Mutating a nanobody against a molluscan fatty-acid binding protein

The target is a cytosolic fatty-acid binding proteins domain-containing protein from Mollusca.

Target sequence: MAEKFVGHWKLEKSDNFDEYMKSMGVNVILRKVGNSITNYEEIRVDGDNWEIYITSTFKNQTLKFKLGEEIDETTMDGRKCKSTFTFEDNKLIQIQKGIKSGECDSHMARHIEGDDTLICTFRNIQKDIATVRTFKRYTP

Starting nanobody, numbered sequentially along the chain: EVQLVESGGGVVQPGGSLRLSCVASRILSSSYSMAWYRQTPGNQRDWLATIIGSRYLFYADSVKGRFTVSRDNAKNTVYLQMNSLRPEDTALYYCRDQDDGYWGQGTLVTVSS

The predicted pose of the binder on its target:
Amino acid sequence: MAEKFVGHWKLEKSDNFDEYMKSMGVNVILRKVGNSITNYEEIRVDGDNWEIYITSTFKNQTLKFKLGEEIDETTMDGRKCKSTFTFEDNKLIQIQKGIKSGECDSHMARHIEGDDTLICTFRNIQKDIATVRTFKRYTP
Amino acid sequence: EVQLVESGGGVVQPGGSLRLSCVASRILSSSYSMAWYRQTPGNQRDWLATIIGSRYLFYADSVKGRFTVSRDNAKNTVYLQMNSLRPEDTALYYCRDQDDGYWGQGTLVTVSS
């Protein structure tokens, strides 16, 4: 089931992304960037070792992780976080913890619908504000 | 469709304890994000606690150290242990499935002398 995540994904739509970013403390300038850019994800899986290459017209980011092992992450908007990824119920689950006092935490779930749709649901845990971002599989 | 049924509310003295239960009508997966909220009349529901999987626990500052969320997946049940209760904890307490957005009916907790 994890192999269904492998491949190239292009952002098709985002629901409530501005409110999610605002809830996470992202300033208005960076939110305008986030709402207007095109995002791509390339996912590679080798057992418990995953790589997610996030590319956009703004910034690129690489997440390399082993399931169950906490990593240091700097988000696209510059927040430093501690993240742990698990694979449960055919979903890739990320718990992203803020490290500064007062920062919120995020529950981030990725799952596949059909063979061609990647659904990313990111939720601010403290404020219960969520975004749903829909990606479609594509061939580069 | 998922039904969530809260129970365990009641009347308790200040400083007392209650344990709330939330039973789900379907099997809760280990990845489900389950939360507790409370509401007083005329106000929005306030988030209190979230449990994700078996290990990730998050609490509002107002209840940290007093409330504990837990789950028993074999029973499709999420719990809220409430200790050191105060009169301001009087509210209708709701369980929520944060993944699918379902709410329970609520269970009333009254803290009064």
């Amino acid at each position: 089931m994890a192999e269904k995540f492998v491949g190239h994904w292009k952002l098709e739509k985002s629901d409530n992304f501005d409110e999610y970013m605002k809830s996470m403390g992202v300033n208005v300038i960076l939110r305008k960037v986030g709402n207007s850019i095109t995002n791509y994800e390339e996912i590679r899986v080798d057992g418990d070792n995953w790589e997610i290459y996030i590319t956009s017209t703004f910034k690129n980011q690489t997440l390399k992780f082993k399931l169950g092992e906490e990593i240091d992450e700097t988000t696209m908007d510059g927040r430093k976080c501690k993240s742990t990824f698990t694979f449960e119920d055919n979903k890739l689950i990320q718990i992203q913890k803020g490290i500064k006092s007062g920062e919120c935490d995020s529950h981030m779930a990725r799952h596949i619908e059909g063979d061609d749709t990647l659904i990313c649901t990111f939720r601010n845990i403290q404020k219960d504000i969520a975004t749903v971002r829909t990606f479609k599989r594509y061939t580069p | 469709e998922v039904q969530l049924v809260e129970s365990g509310g009641g009347v308790v003295q200040p400083g007392g304890s209650l344990r709330l239960s939330c039973v789900a009508s379907r099997i809760l997966s280990s990845s489900y994000s389950m939360a507790w909220y409370r509401q007083t009349p005329g106000n929005q529901r306030d988030w209190l606690a979230t449990i994700i999987g078996s290990r990730y626990l998050f609490y509002a500052d107002s209840v940290k150290g007093r409330f504990t969320v837990s789950r028993d997946n074999a029973k499709n049940t999420v719990y809220l242990q409430m200790n050191s209760l105060r009169p301001e904890d009087t509210a209708l307490y709701y369980c929520r499935d944060q993944d699918d957005g379902y709410w329970g009916q609520g269970t009333l907790v009254t803290v009064s002398s």

Every structure and outcome here is a model's prediction, untested by experiment.

1. Q: The starting nanobody has no reliably modelled pose, so we can assign no contacts to its Y56 in CDR2. What is the predicted binding outcome of Y to F at position 56? A: A large improvement, and this mutant becomes the incumbent. F56 rests against the target's T84 and I95. Removing the hydroxyl probably lets the ring settle on this largely nonpolar patch without burying a polar group.

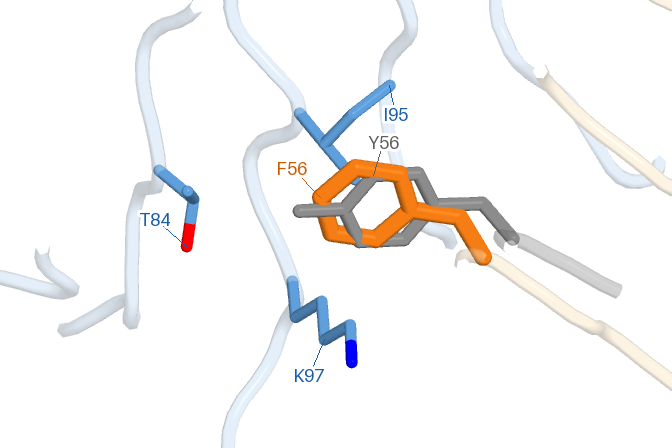
Y to F at position 56, with the old side chain gray, the new one orange and target residues T84, I95 and K97 blue. The close-ups each come from a single predicted structure, whose polar contacts are dashed; a bond that most other predictions lack is treated as absent in the text.

2. Q: In CDR3, D99 grazes the target's H107 and R123. Can I order D to R at position 99 without worrying about losing binding? A: No, predicted binding drops steeply, and the model cannot place the nanobody with confidence. A positive charge near R123 is plausibly repelled.

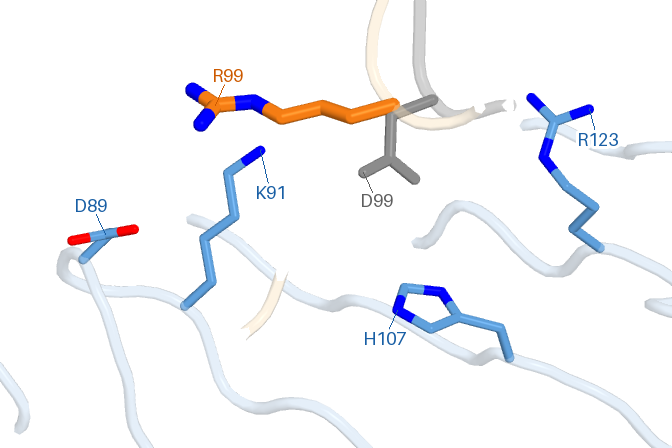
D to R at position 99, with target residues D89, K91, H107 and R123.

3. Q: Next door, Q98 hydrogen-bonds through its backbone to the target's R123. After Q to E at position 98, is the nanobody predicted to bind worse than the incumbent? A: Yes. E98 forms a salt bridge with R123, while the binder's S31 gains a backbone hydrogen bond to E88 and its F56 reaches K97. But E98 loses its own backbone bond and sits near the target's negative D128, costs that may outweigh those gains.

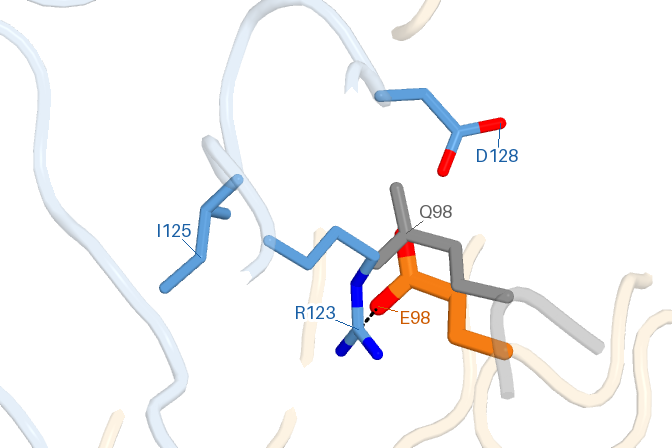
Q to E at position 98, with target residues R123, I125 and D128.

4. Q: Back to D99, lightly touching the target's H107 and R123. How does D to L at position 99 change predicted binding? A: It erodes it. L99 only brushes R123, so it probably gives up a favorable charge without finding useful packing.

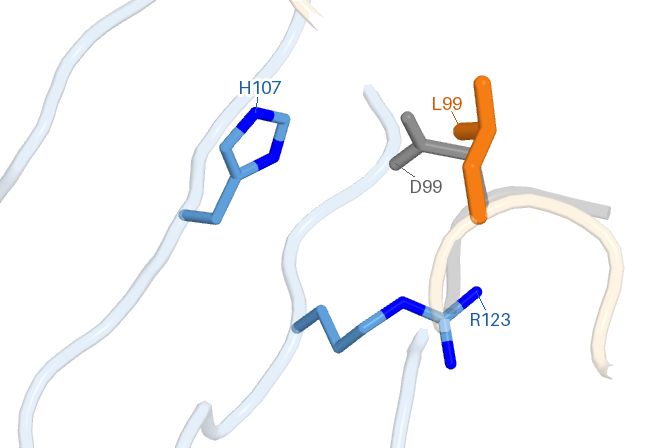
D to L at position 99, with target residues H107 and R123.

5. Q: F58 in CDR2 lies against the target's K97, D105 and I125. What does the model expect from F to T at position 58? A: A large reduction in binding, with no dependable pose. Threonine is probably too small to cover the surface that the ring spans.

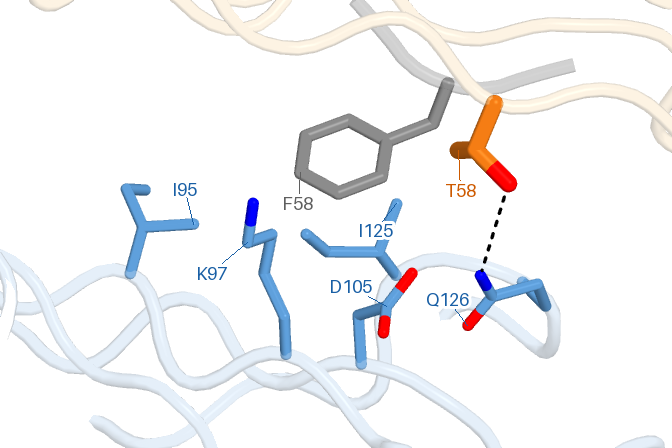
F to T at position 58, with target residues I95, K97, D105, I125 and Q126.

6. Q: R96 in CDR3 forms a salt bridge with the target's D128. Is R to Q at position 96 safe to order? A: No, binding is expected to fall sharply, and the pose becomes uncertain. Glutamine can donate hydrogen bonds but has no charge, which suggests that the ion pair matters.

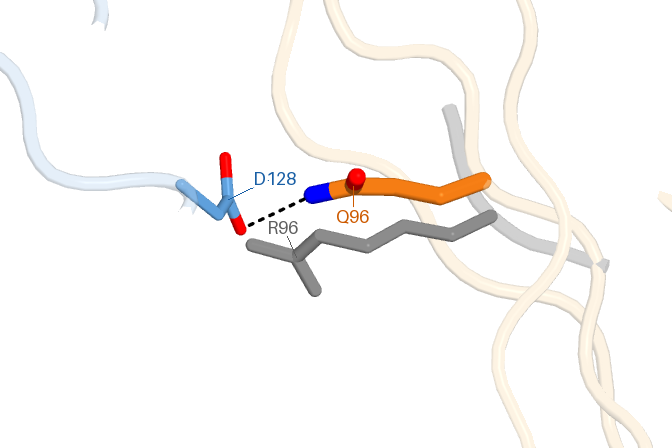
R to Q at position 96, with target residue D128.

7. Q: Consider F58 again, against the target's K97, D105 and I125. Does F to W at position 58 give a worse predicted binder than the incumbent? A: Yes, far worse, with no trustworthy pose. Tryptophan is aromatic too, but may be too bulky. Taken with threonine, it suggests a space that closely fits phenylalanine.

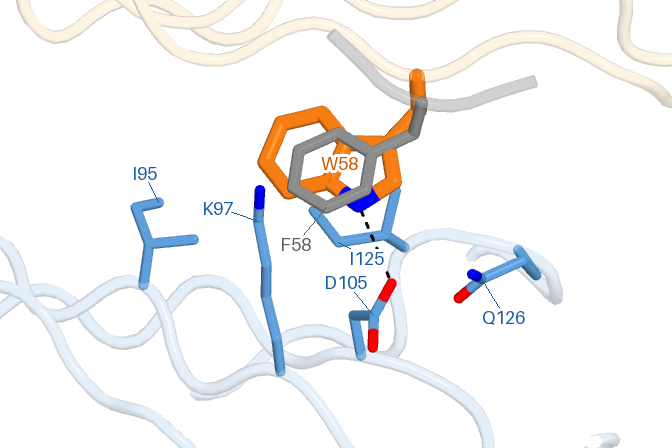
F to W at position 58, with target residues I95, K97, D105, I125 and Q126.

8. Q: The incumbent's F56 rests on the target's T84 and I95. Briefly, what does F to V at position 56 do to modelled binding? A: It weakens it greatly, and no clear pose emerges. Valine is nonpolar, but probably lacks the ring's reach and broad face.

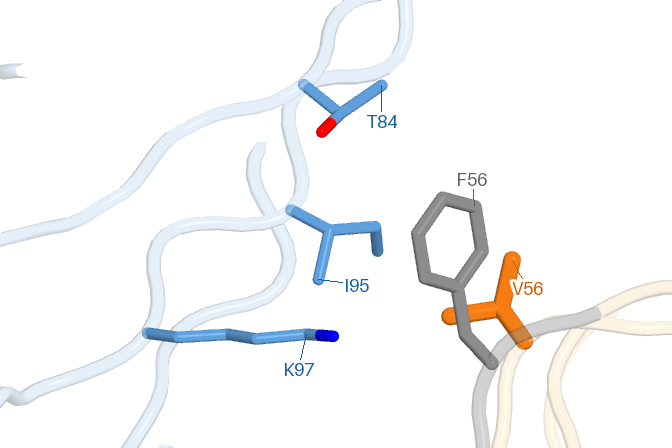
F to V at position 56, with target residues T84, I95 and K97.

9. Q: Stay with F56 and its target partners, T84 and I95. What is the computed outcome of F to T at position 56? A: A large loss, leaving the pose unresolved. Threonine is short like valine and carries a hydroxyl like tyrosine, so this patch seems to need both size and a nonpolar tip.

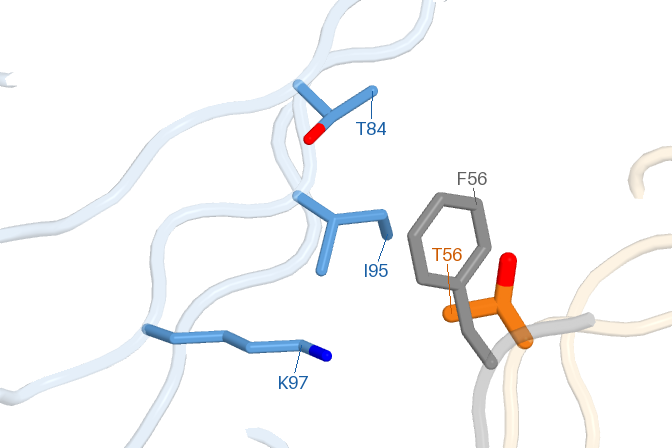
F to T at position 56, with target residues T84, I95 and K97.

10. Q: T50 in CDR2 presses against the target's I125. Can I order T to V at position 50 and expect to keep binding? A: No, predicted binding falls a long way, and the nanobody has no settled placement. The contacts do not explain this, since valine has a similar shape and should suit an isoleucine neighbor. Perhaps the hydroxyl supports the nanobody's own structure.

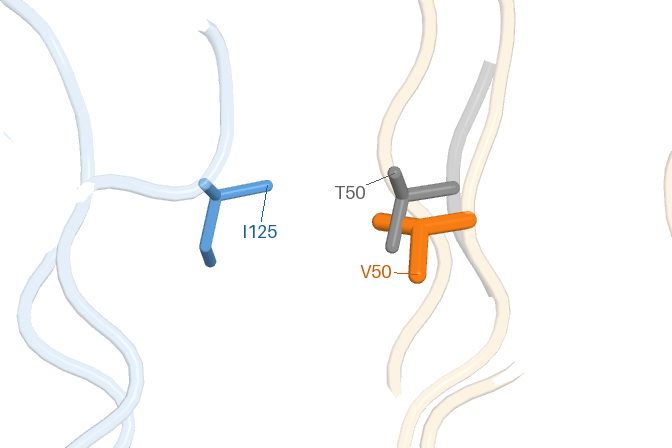
T to V at position 50, with target residue I125.

11. Q: D99 still just skims the target's H107 and R123. Is the nanobody modelled as a poorer binder than the incumbent after D to N at position 99? A: Yes. N99 gains a backbone hydrogen bond to R123, and the binder's S31 gains one to H107, but its framework Y37 loses a hydrogen bond to D128. Arginine, leucine and asparagine all remove the negative charge, so attraction to R123 may matter even with little direct contact.

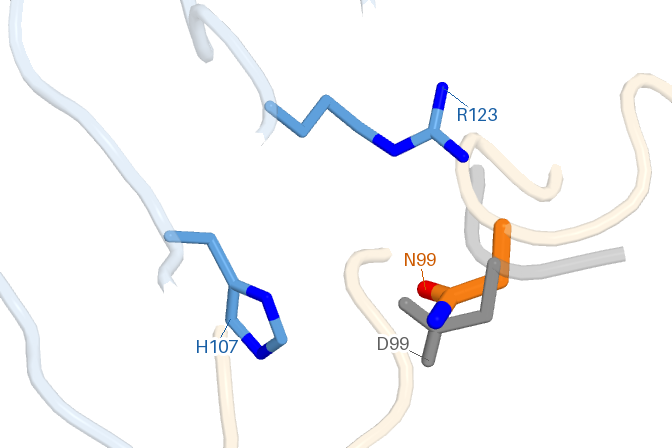
D to N at position 99, with target residues H107 and R123.

12. Q: Return to Q98 and its backbone hydrogen bond to the target's R123. In short, how does Q to Y at position 98 alter expected binding? A: It lowers it. Y98 keeps that bond and adds packing against H107 and R123, so the contacts do not account for the decline. A larger contact area is no guarantee of a better design.

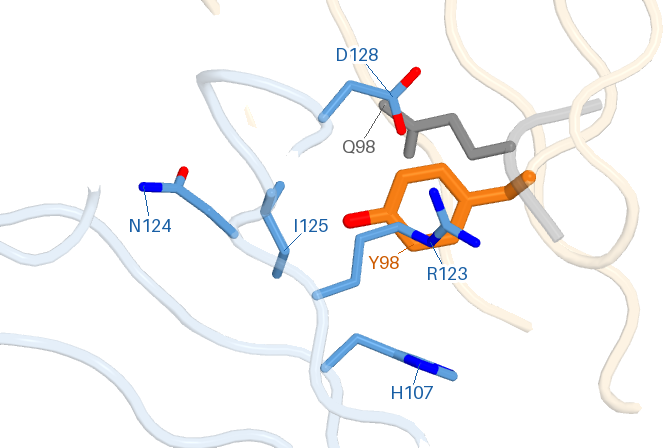
Q to Y at position 98, with target residues H107, R123, N124, I125 and D128.

13. Q: R96 is paired with the target's D128. What is the predicted result of R to F at position 96? A: A large reduction, with no convincing pose. Neither a polar amide nor an aromatic ring stands in for arginine, which points again to its positive charge.

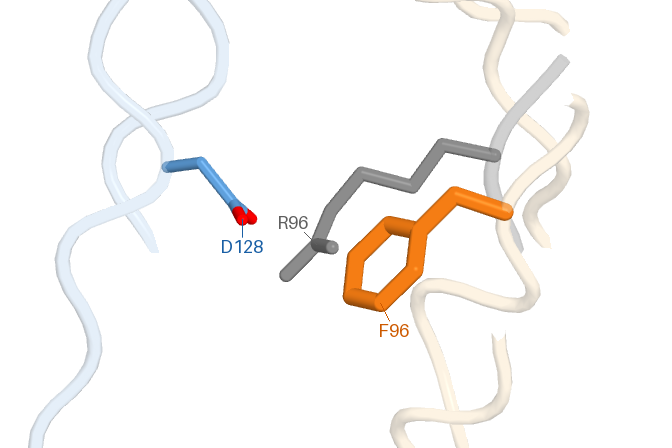
R to F at position 96, with target residue D128.

14. Q: In CDR1, S29 hydrogen-bonds to the target's D89. Can I order S to D at position 29 without risking binding? A: No, the model expects a drop. D29 lies against D89 without that hydrogen bond, and the like charges probably repel. Elsewhere, the binder's D99 gains a backbone hydrogen bond to R123, while its Y37 loses the bond to D128.

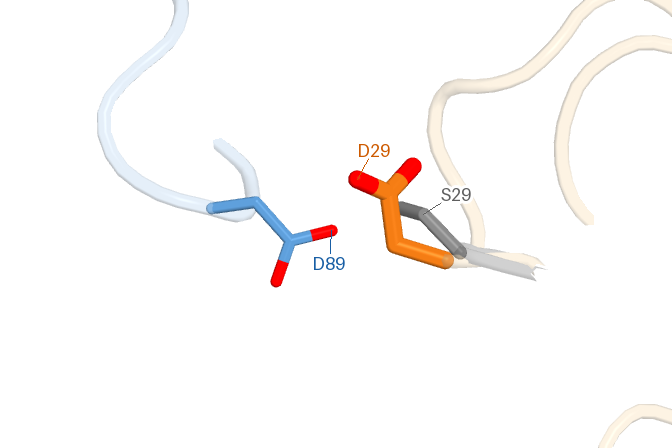
S to D at position 29, with target residue D89.

15. Q: S33 in CDR1 makes only glancing contact with the target's H107. Does S to G at position 33 leave predicted binding worse than the incumbent's? A: No, it is far better, and this mutant becomes the incumbent, keeping F56. G33 also just grazes H107, while the binder's S31 gains a backbone hydrogen bond to H107 and its Y37 loses the bond to D128. That same exchange accompanies the poorer N99 mutant, so it cannot explain the gain alone. Glycine may give the loop room or flexibility to seat better.

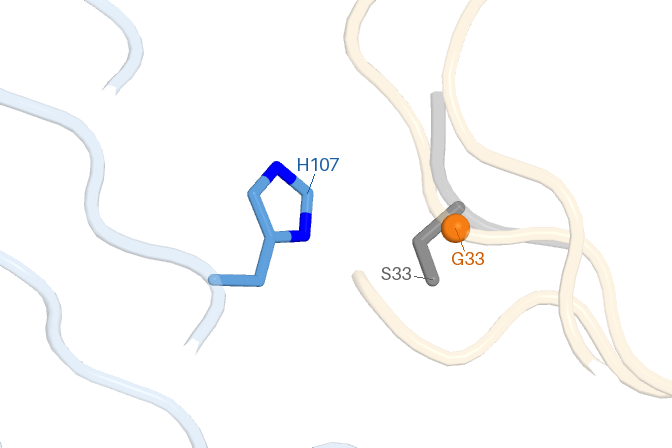
S to G at position 33, with target residue H107.

16. Q: S30, also in CDR1, hydrogen-bonds to the target's E88. Briefly, how does S to R at position 30 change computed binding? A: It boosts it, and this mutant becomes the incumbent. R30 gives up the hydrogen bond and only brushes E88 and D89. With no salt bridge modelled, the likely benefit is longer-range attraction to these acidic residues.

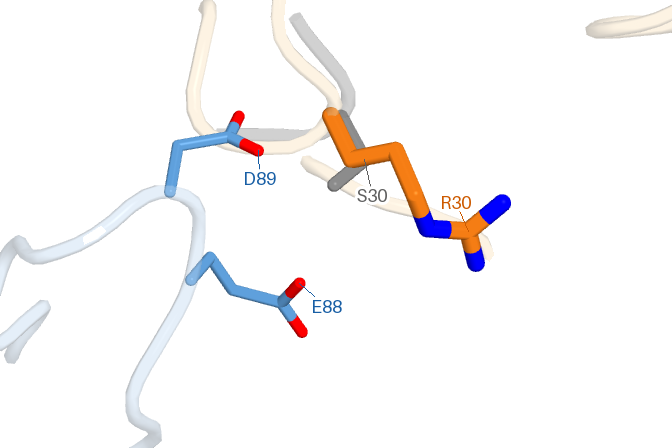
S to R at position 30, with target residues E88 and D89.

The best design overall carries Y to F at position 56, S to G at position 33 and S to R at position 30. It has a confidently modelled interface and is predicted to bind far better than the starting nanobody.

Final sequence: EVQLVESGGGVVQPGGSLRLSCVASRILSRSYGMAWYRQTPGNQRDWLATIIGSRFLFYADSVKGRFTVSRDNAKNTVYLQMNSLRPEDTALYYCRDQDDGYWGQGTLVTVSS

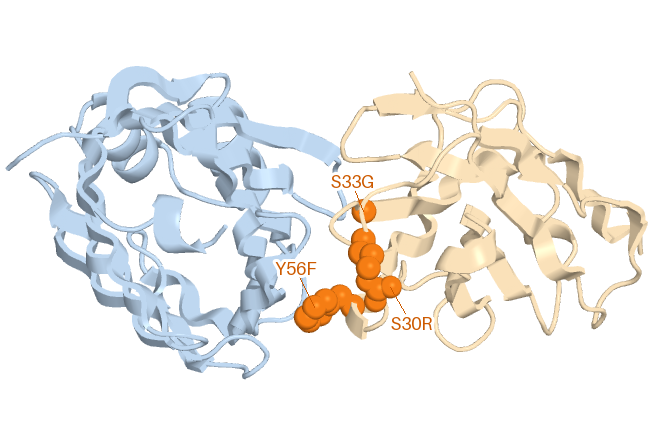
The final complex, with the target pale blue, the nanobody pale orange and the side chains that differ from the start as orange spheres.

What does this target want from a binder? The predictions favor close-fitting CDR2 packing on its I95 and I125, with phenylalanine at binder positions 56 and 58 and threonine at 50. The binder's I52, S31 and framework W47 also pack against the target, though none is mutated here.

Around that core, the predictions favor complementary charge and hydrogen bonding. In CDR3, that means R96 opposite the target's D128, D99 near R123, and Q98, which in the final model bonds to R123 and the backbone of I125. In CDR1, it means S29 bonded to the target's D89, arginine at 30 near E88 and D89, and glycine at 33 beside H107.

The predictions argue against shrinking either phenylalanine, enlarging F58, or having a hydroxyl at 56 while removing the one at 50 also fares badly. Avoid dropping the charge at 96 or 99, putting tyrosine at 98, or placing an acid at 29 or 98, where the target has acids of its own nearby.